# Antibody swaps against ribosomal protein bL17

The target was large ribosomal subunit protein bL17 from Borreliella burgdorferi.

Target sequence: MKTKLGFNRLSRKSSHRRALLKNMVISFFKHEKISSTKTKLFEVKRFAERLITRAKVDTVHNRRELSKFIHDKHILNKLFTKISPVFRQRSGGYTRMIKLGKRYGDAAEMAILELVEKPLKVE

Starting antibody Fv, with heavy and light chains each numbered sequentially: VH: QVQLVQSGAEVKKPGASVKVSCKAFGYTFTDSYMHWVRQAPGQGLEWVGWIKPKSGETNYAQKFQGRVTMTRDTSISTAYMELSRLRSDDTAVYYCARLPRGDYDEGDRDYWGQGTMVTVSS VL: DIQMTQSPSSVSASVGDRVTIACRASQSVQYLLNWYQQRPGKAPQLLIYAAIILHSGVPSRFSGSGSGTDFTLTINSLQPEDFATYYCQQISSGSPTFGGGTKLEIK

Predicted starting complex, target first:
Amino acid sequence: MKTKLGFNRLSRKSSHRRALLKNMVISFFKHEKISSTKTKLFEVKRFAERLITRAKVDTVHNRRELSKFIHDKHILNKLFTKISPVFRQRSGGYTRMIKLGKRYGDAAEMAILELVEKPLKVE
Amino acid sequence: QVQLVQSGAEVKKPGASVKVSCKAFGYTFTDSYMHWVRQAPGQGLEWVGWIKPKSGETNYAQKFQGRVTMTRDTSISTAYMELSRLRSDDTAVYYCARLPRGDYDEGDRDYWGQGTMVTVSS
Amino acid sequence: DIQMTQSPSSVSASVGDRVTIACRASQSVQYLLNWYQQRPGKAPQLLIYAAIILHSGVPSRFSGSGSGTDFTLTINSLQPEDFATYYCQQISSGSPTFGGGTKLEIK
């Protein structure tokens, strides 16, 4: 069974990676941009866009489900009330990646991830 | 709160060496590059080099190759820059700095030491 | 090492003016360029990163533009606290060098 051989190691790496990913996604929704390596931002992009799609329908059930991933109440509310509404007529492609180049030291490919539309303003 | 605290001002004669220290507080010293940047009176910033505190790997500006040595002691979270065969045009404020590399998990804010004045005069 | 050339070396302007400062790299650094502000007697402080992104807490009158080899810092509606020297720094592969600086003086 696959569970005996690899599940424990995958669970530990997955938990650490998921914690970093979660924090990066929260920061991305908070600041509407995030800078990192391109490989980390591909993961953030996929996760953030799934959350945007699910947050298009603002219900108690959906808020409860997404709160498992976004523990910050203010950012969760921003996602449902300010971010996802601007994307209702779009079926994907809510973010774009701006390539920055290779940085000194390790030559890692750097990028910025940003929303393609501005969130609704607080009036 | 991140803080970089440098050793005090130095007065040296031409031909001598100087070693400046930079102690890091408020973050894991081995997680970030440490830069050294100098500024002669009335002049611009000049990058001297960096050290990776974890490995000890260094990279120096071509101008300083053969005269500068950067080291660190990870047990006390301290970086060092030693400049040898000093001459009058080495008179400058020497800063240590933790500078951003554009990566979320390495931080996006710069932190600078207070600067160490090194005066080279006969 | 990549040479970074700033122009002008100094500029005099009045409060309320729009000021532009140029930075040129000897080879492409793509977007890997930072801008720093240094007030007299102080250490430098990050102003703009990734050529175009304002660092947290930086007033919106500051903006950055450009990529590759040619970059511009713009200050709209100059304020008295903007009297400082401005430096670009490339953080591309190799040695992360600074420009020579641009001193902004208030008339």
């Amino acid at each position: 069974m696959k569970t005996k051989l690899g599940f424990n190691r995958l669970s530990r790496k997955s938990s650490h990676r998921r914690a970093l990913l979660k924090n990066m996604v929260i920061s991305f929704f908070k600041h509407e941009k995030i800078s990192s390596t391109k490989t980390k931002l591909f993961e953030v992009k996929r996760f953030a866009e799934r959350l945007i799609t699910r947050a298009k329908v603002d219900t108690v059930h959906n808020r409860r489900e997404l709160s498992k991933f976004i523990h910050d109440k203010h950012i969760l509310n921003k996602l449902f009330t300010k971010i996802s509404p601007v994307f209702r007529q779009r079926s994907g492609g809510y973010t774009r990646m701006i390539k920055l180049g290779k940085r000194y030291g390790d030559a890692a490919e750097m990028a910025i991830l940003e929303l393609v539309e501005k969130p609704l303003k607080v009036e | 709160q991140v803080q970089l605290v440098q050793s005090g001002a130095e007065v040296k004669k031409p031909g001598a060496s100087v070693k400046v220290s930079c102690k890091a507080f408020g973050y894991t010293f081995t997680d970030s590059y440490m830069h050294w940047v100098r500024q002669a009176p009335g002049q611009g910033l000049e990058w001297v080099g960096w050290i990776k505190p974890k490995s000890g790997e260094t990279n120096y500006a071509q101008k300083f190759q053969g005269r500068v040595t950067m080291t660190r002691d990870t047990s006390i979270s301290t970086a060092y820059m030693e400049l040898s065969r000093l001459r009058s045009d080495d008179t400058a404020v020497y800063y240590c700095a933790r500078l951003p590399r554009g990566d979320y998990d390495e931080g996006d804010r710069d932190y600078w030491g207070q600067g160490t004045m090194v005066t080279v005069s006969s | 090492d990549i040479q970074m050339t700033q122009s002008p070396s100094s500029v005099s302007a009045s409060v309320g003016d729009r000021v532009t400062i140029a930075c040129r790299a000897s080879q492409s650094v793509q977007y890997l360029l930072n801008w720093y502000q240094q007030r007299p007697g102080k250490a430098p402080q990050l102003l703009i990163y990734a050529a175009i992104i304002l660092h947290s807490g930086v007033p919106s009158r500051f903006s950055g533009s450009g990529s590759g080899t040619d970059f511009t810092l713009t200050i709209n509606s100059l304020q008295p606290e903007d009297f400082a020297t401005y430096y670009c720094q490339q953080i591309s592969s190799g040695s992360p060098t600074f420009g020579g600086g641009t001193k902004l003086e208030i008339k």

All structures and binding changes here were predicted by computation, and none was measured.

## Heavy CDR3 and CDR2

The first step paired heavy D103E with light Q30Y and was predicted to be harmless, leaving the starting design as the baseline. The longer glutamate kept the salt bridges to target K40 and R103 but lost the hydrogen bond to target S36. Light Y30 lay against target G101, as the glutamine had.

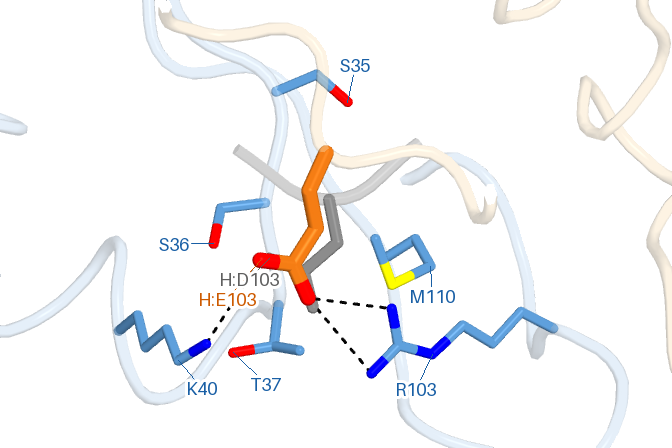
Heavy D103E near target S36, K40 and R103, with the old side chain gray, the new one orange and target residues blue. In every panel, a dashed line is a polar contact in that particular model; the discussion ignores those that don't recur across predictions.

Heavy R101E with heavy Y104F gave a predicted loss. The arginine had rested on target R103 and Y104, hydrogen-bonded to the latter's backbone and formed a salt bridge with target D106. Glutamate offered only a backbone hydrogen bond to target R103. Phenylalanine preserved most of the tyrosine's packing, making heavy R101E the likelier cause.

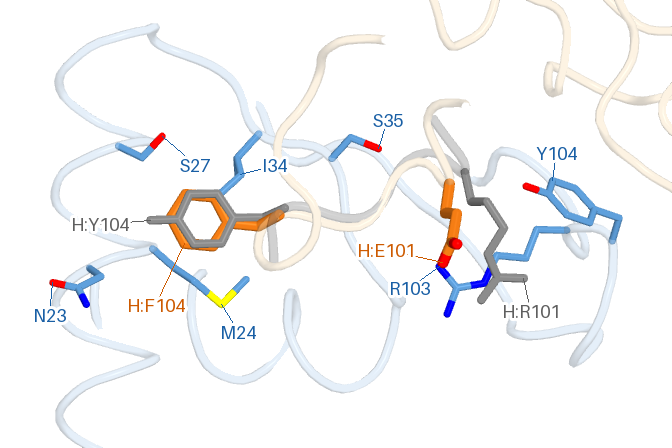
Heavy R101E and Y104F with target I34, S35, R103 and Y104.

Heavy Y104S alone was computed to be neutral and was not kept. The tyrosine had covered target I34 and helix residues L20, N23, M24 and S27. Serine gave up the helix but retained I34 and the backbone pairing with target S35, adding side-chain hydrogen bonds there that may have compensated.

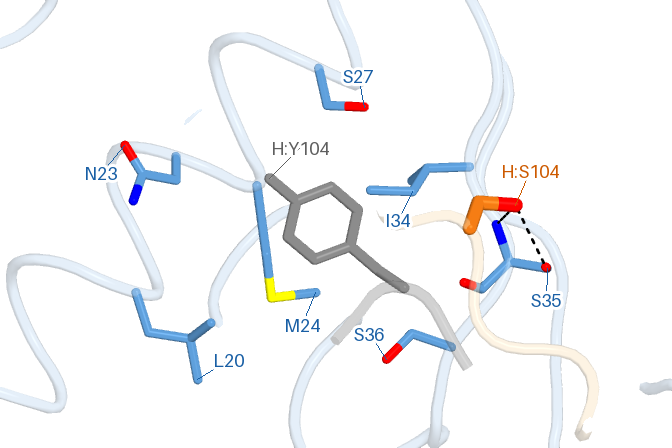
Heavy Y104S beside target L20, M24, S27, I34 and S35.

The next swap, heavy W50V, was expected to hurt. Tryptophan had lain against target Y104 and G105, whereas valine made no lasting contact. Heavy Y33 and K52 found new hydrogen bonds to that loop, but these apparently could not replace the broad ring.

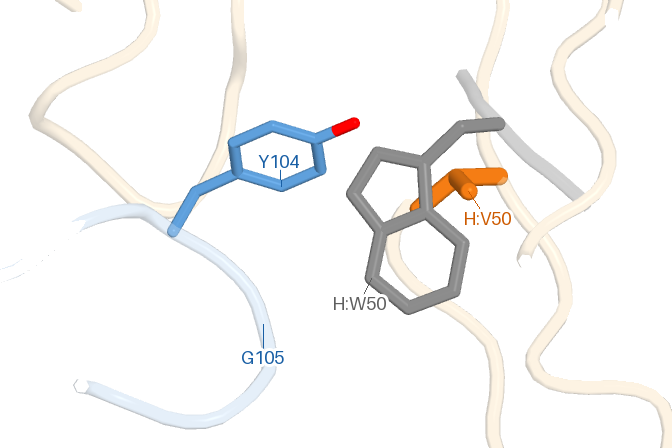
Heavy W50V next to target Y104 and G105.

Combining heavy R101E with light G94I produced a large predicted loss. Glutamate formed a salt bridge with target R103 this time, but again lacked the arginine's contacts with target Y104 and D106. Light I94 only grazed the loop, much like the glycine. The contacts did not explain the size of the drop.

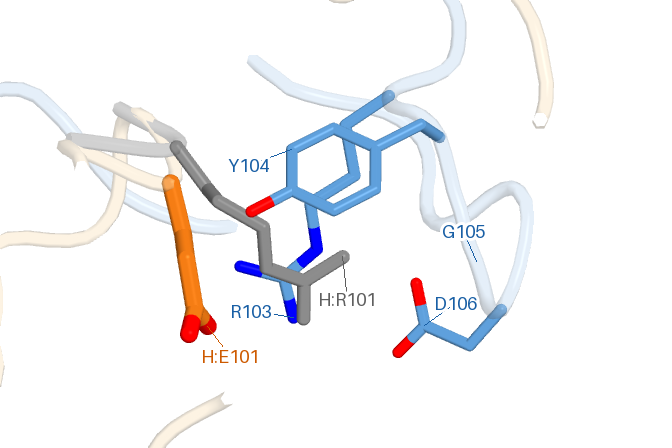
Heavy R101E alongside target R103, Y104, G105 and D106.

On its own, heavy R101P was computed to be unfavorable. Proline still sat against target R103 and Y104, but could supply neither the hydrogen bond to the target Y104 backbone nor the salt bridge to target D106. Packing alone seemed insufficient here.

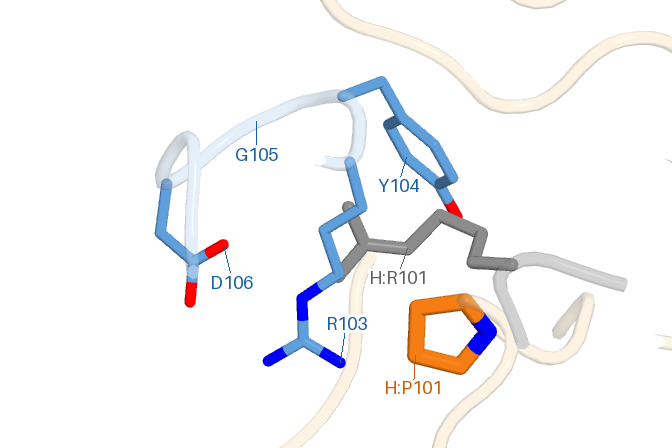
Heavy R101P by the target segment from R103 to D106.

## Light CDR2 and heavy CDR3 around target S35

Light Y49T with light A50Y was predicted to be harmful. Threonine dropped a marginal contact with target S35, while the new tyrosine reached target S35 and M110 as well as L100, the alanine's partner. Heavy CDR3 lost contacts with target S27, S36 and M110. Crowding was a possible cause, though neither swap was tested alone.

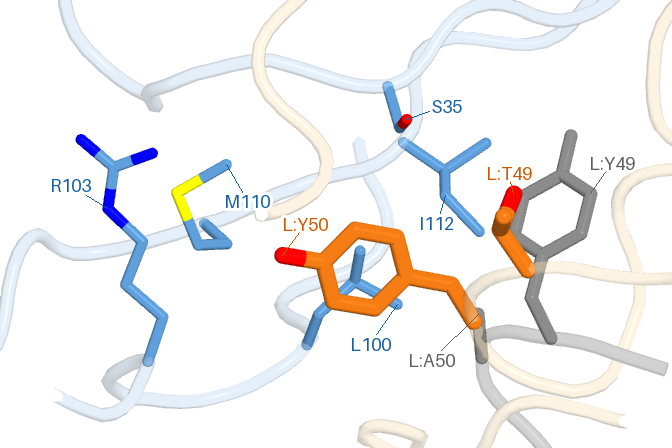
Light Y49T and A50Y with target S35, L100, M110 and I112.

Heavy Y104T was expected neither to help nor to hurt, so the baseline stood. Threonine shed the ring's packing but kept the backbone pairing with target S35 and added a side-chain hydrogen bond to that backbone. As with serine, the aromatic ring appeared dispensable.

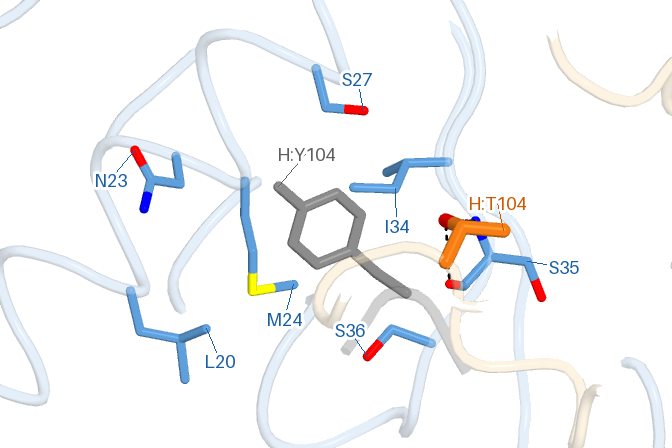
Heavy Y104T near target M24, S27, I34 and S35.

## Around the target's R103 to D106 segment

Two tryptophans, heavy R101W and light S93W, brought a predicted loss. Heavy W101 lay across target R103, Y104 and D106 and kept the hydrogen bond to the Y104 backbone. However, the salt bridge to target D106 disappeared, as did that between heavy D103 and target R103. Light W93 merely brushed target K102, where serine had brushed target Y104.

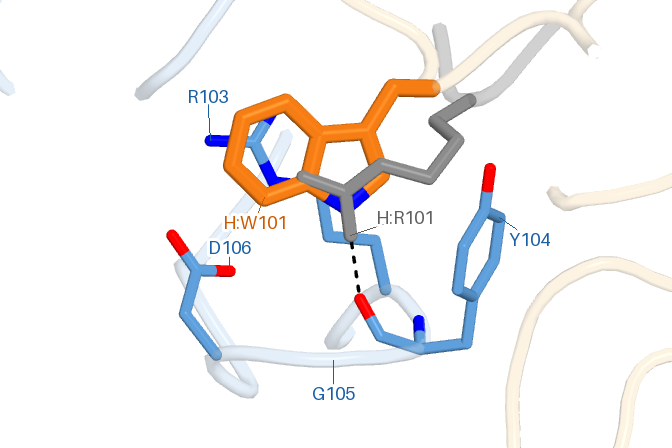
Heavy R101W beside target R103, Y104 and D106.

Heavy R101T with light Y31G was computed to be favorable, and both entered the baseline. Threonine gave up the salt bridge to target D106 but hydrogen-bonded to target R103 through both backbone and side chain. It also removed a positive charge from beside that arginine, plausibly easing repulsion. Light G31 lost the tyrosine's packing against target L100 while keeping the backbone pairing, and neighboring light L32 reached target R103. Either swap could have driven the gain.

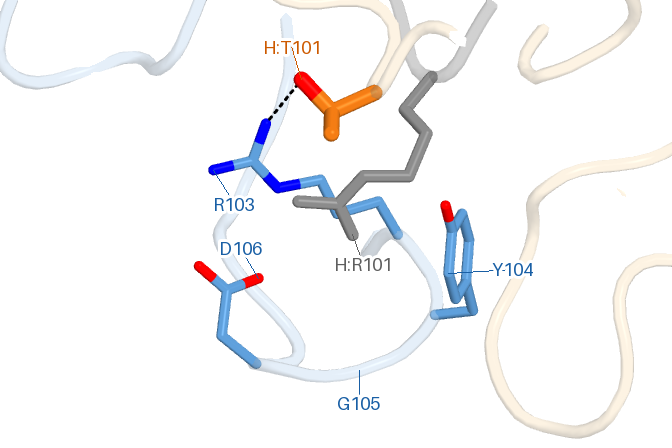
Heavy R101T with target R103, Y104 and D106.

Light G94N was predicted to be helpful and was carried forward. Glycine had scarcely met target Y104, whereas asparagine hydrogen-bonded to the backbone of target G105. With no other contacts changing, this bond from the side-chain amide was the likely reason.

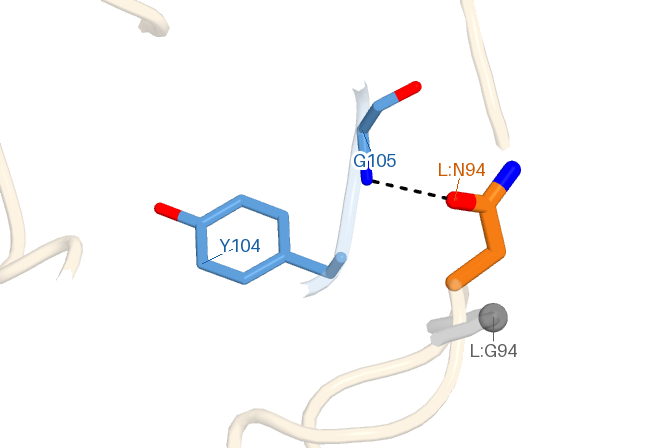
Light G94N next to target Y104 and G105.

## Heavy CDR3 and light CDR1 along the target's strands

Heavy P100H together with heavy Y104S yielded a slight predicted gain and became the baseline. Histidine made no stable target contact, where proline had skimmed target Y104. Serine again exchanged helix packing for a hydrogen bond to the target S35 backbone. Light I53 reached target I34, while heavy D103 lost its salt bridge to target R103. Because serine had been neutral earlier, the histidine or the changed background may have mattered, but the contacts did not settle it.

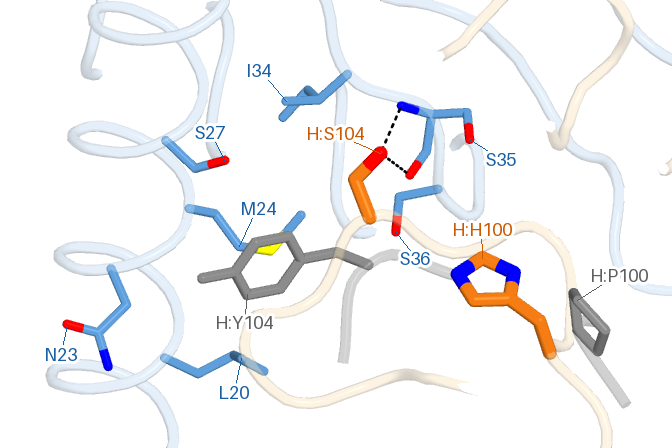
Heavy P100H and Y104S with target M24, S27, I34 and S35.

Light V29I with light Q30G left predicted binding about level and was set aside. Isoleucine, like valine, hardly reached target L100. Glycine lost the glutamine's packing against target L100 and G101, perhaps offset by new contacts from heavy T101 and D105.

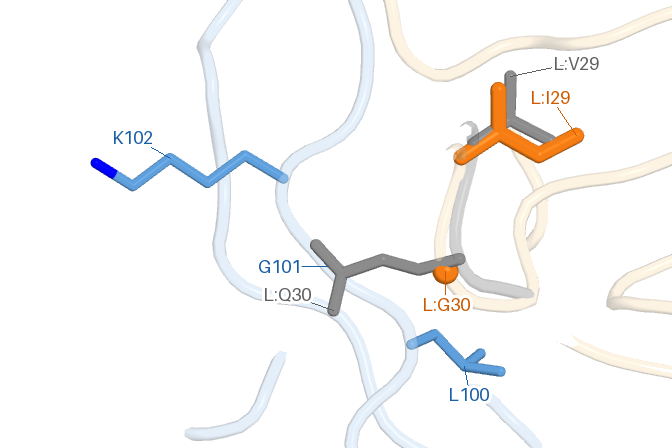
Light V29I and Q30G along target L100, G101 and K102.

In the next step, light G31M was expected to hurt. Methionine kept the backbone pairing with target L100 and added packing against target I98 and L100. Elsewhere, heavy T101 lost its backbone hydrogen bond to target R103, and heavy S104 lost its side-chain bond to target S35 and its contact with I34. Bulk here may have shifted the binder, which would also fit the earlier gain involving light Y31G.

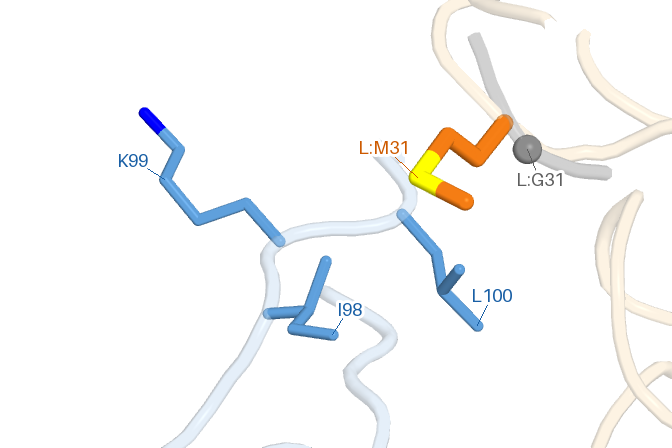
Light G31M near target I98, K99 and L100.

Heavy S104L with heavy D105M was predicted to be harmless but no improvement, and the baseline stayed. Leucine held the contact with target I34 and the backbone pairing with S35, without serine's extra hydrogen bond. Methionine settled against target L20 and M24, where aspartate had only skirted target L20 and K40. The added hydrophobic contact brought no evident net benefit.

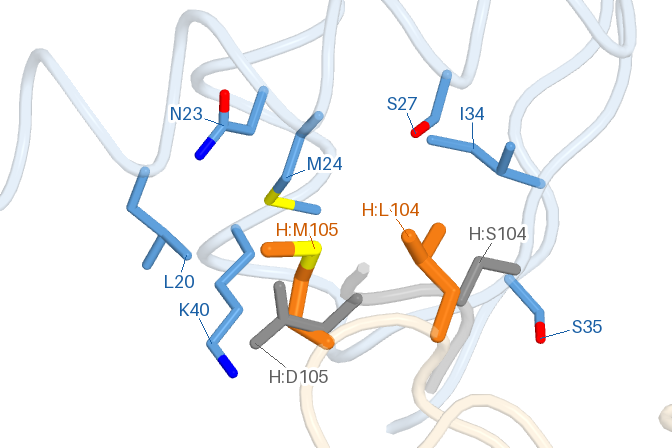
Heavy S104L and D105M with target L20, M24, I34, S35 and K40.

Heavy D103N with light L32W was computed to be unfavorable. The neutral asparagine lost the aspartate's salt bridge to target K40 and hydrogen bond to target S36. Tryptophan covered the same residues as leucine and added a hydrogen bond to the target L100 backbone. Meanwhile, target Y104 lost its packing with heavy Y33 and its hydrogen bond with heavy H35. The missing charge, the added bulk or both could have been responsible.

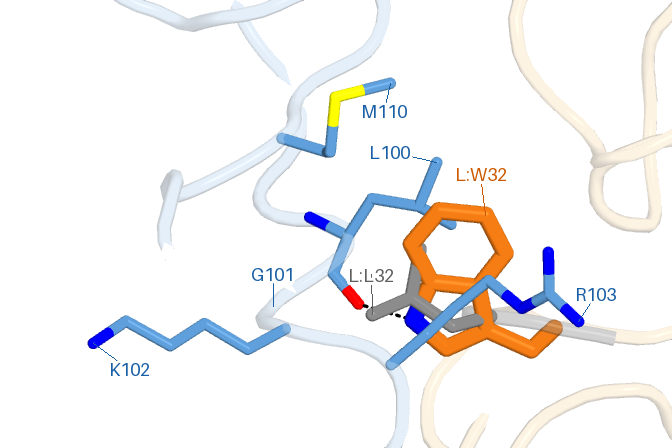
Light L32W among target L100, G101, K102, R103 and M110.

## The whole interface

The best design carried heavy P100H, R101T and Y104S with light Y31G and G94N. It showed a large predicted gain over the start, and its interface was modelled with confidence.

Final sequence: VH: QVQLVQSGAEVKKPGASVKVSCKAFGYTFTDSYMHWVRQAPGQGLEWVGWIKPKSGETNYAQKFQGRVTMTRDTSISTAYMELSRLRSDDTAVYYCARLHTGDSDEGDRDYWGQGTMVTVSS VL: DIQMTQSPSSVSASVGDRVTIACRASQSVQGLLNWYQQRPGKAPQLLIYAAIILHSGVPSRFSGSGSGTDFTLTINSLQPEDFATYYCQQISSNSPTFGGGTKLEIK

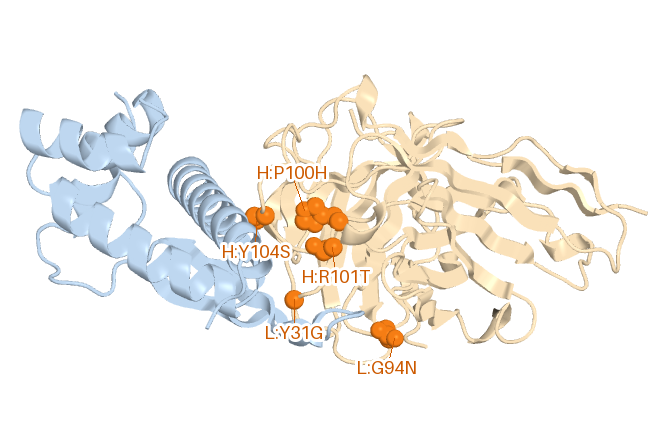
The final complex, with the target pale blue, the binder pale orange and side chains that differ from the start as orange spheres.

The predictions favored a binder that enclosed target Y104 and hydrogen-bonded to the target's exposed backbone. Heavy Y33, H35 and W50 with light I91 and P96 surrounded that tyrosine, and an asparagine at light 94 added a bond to target G105. Hydrophobic light L32, A50, I52 and I53 covered the strand surface around target L100, M110 and I112.

In heavy CDR3, the favored design had a small, neutral hydrogen-bonding threonine at 101 facing target R103, although it was only introduced together with glycine at light 31. An acid at heavy 103 suited target K40. Heavy 104 tolerated both small polar and larger side chains, with every variant keeping the backbone pairing to target S35.

The predictions argued against shrinking heavy W50 to valine, placing proline at heavy 101 or filling light 31 with methionine. With less certainty, because the swaps came in pairs, they also disfavored glutamate or tryptophan at heavy 101, neutralizing heavy 103, isoleucine at light 94, and large aromatics at light 32 or 50. Extra packing was generally a poor trade when existing hydrogen bonds and salt bridges were lost with it.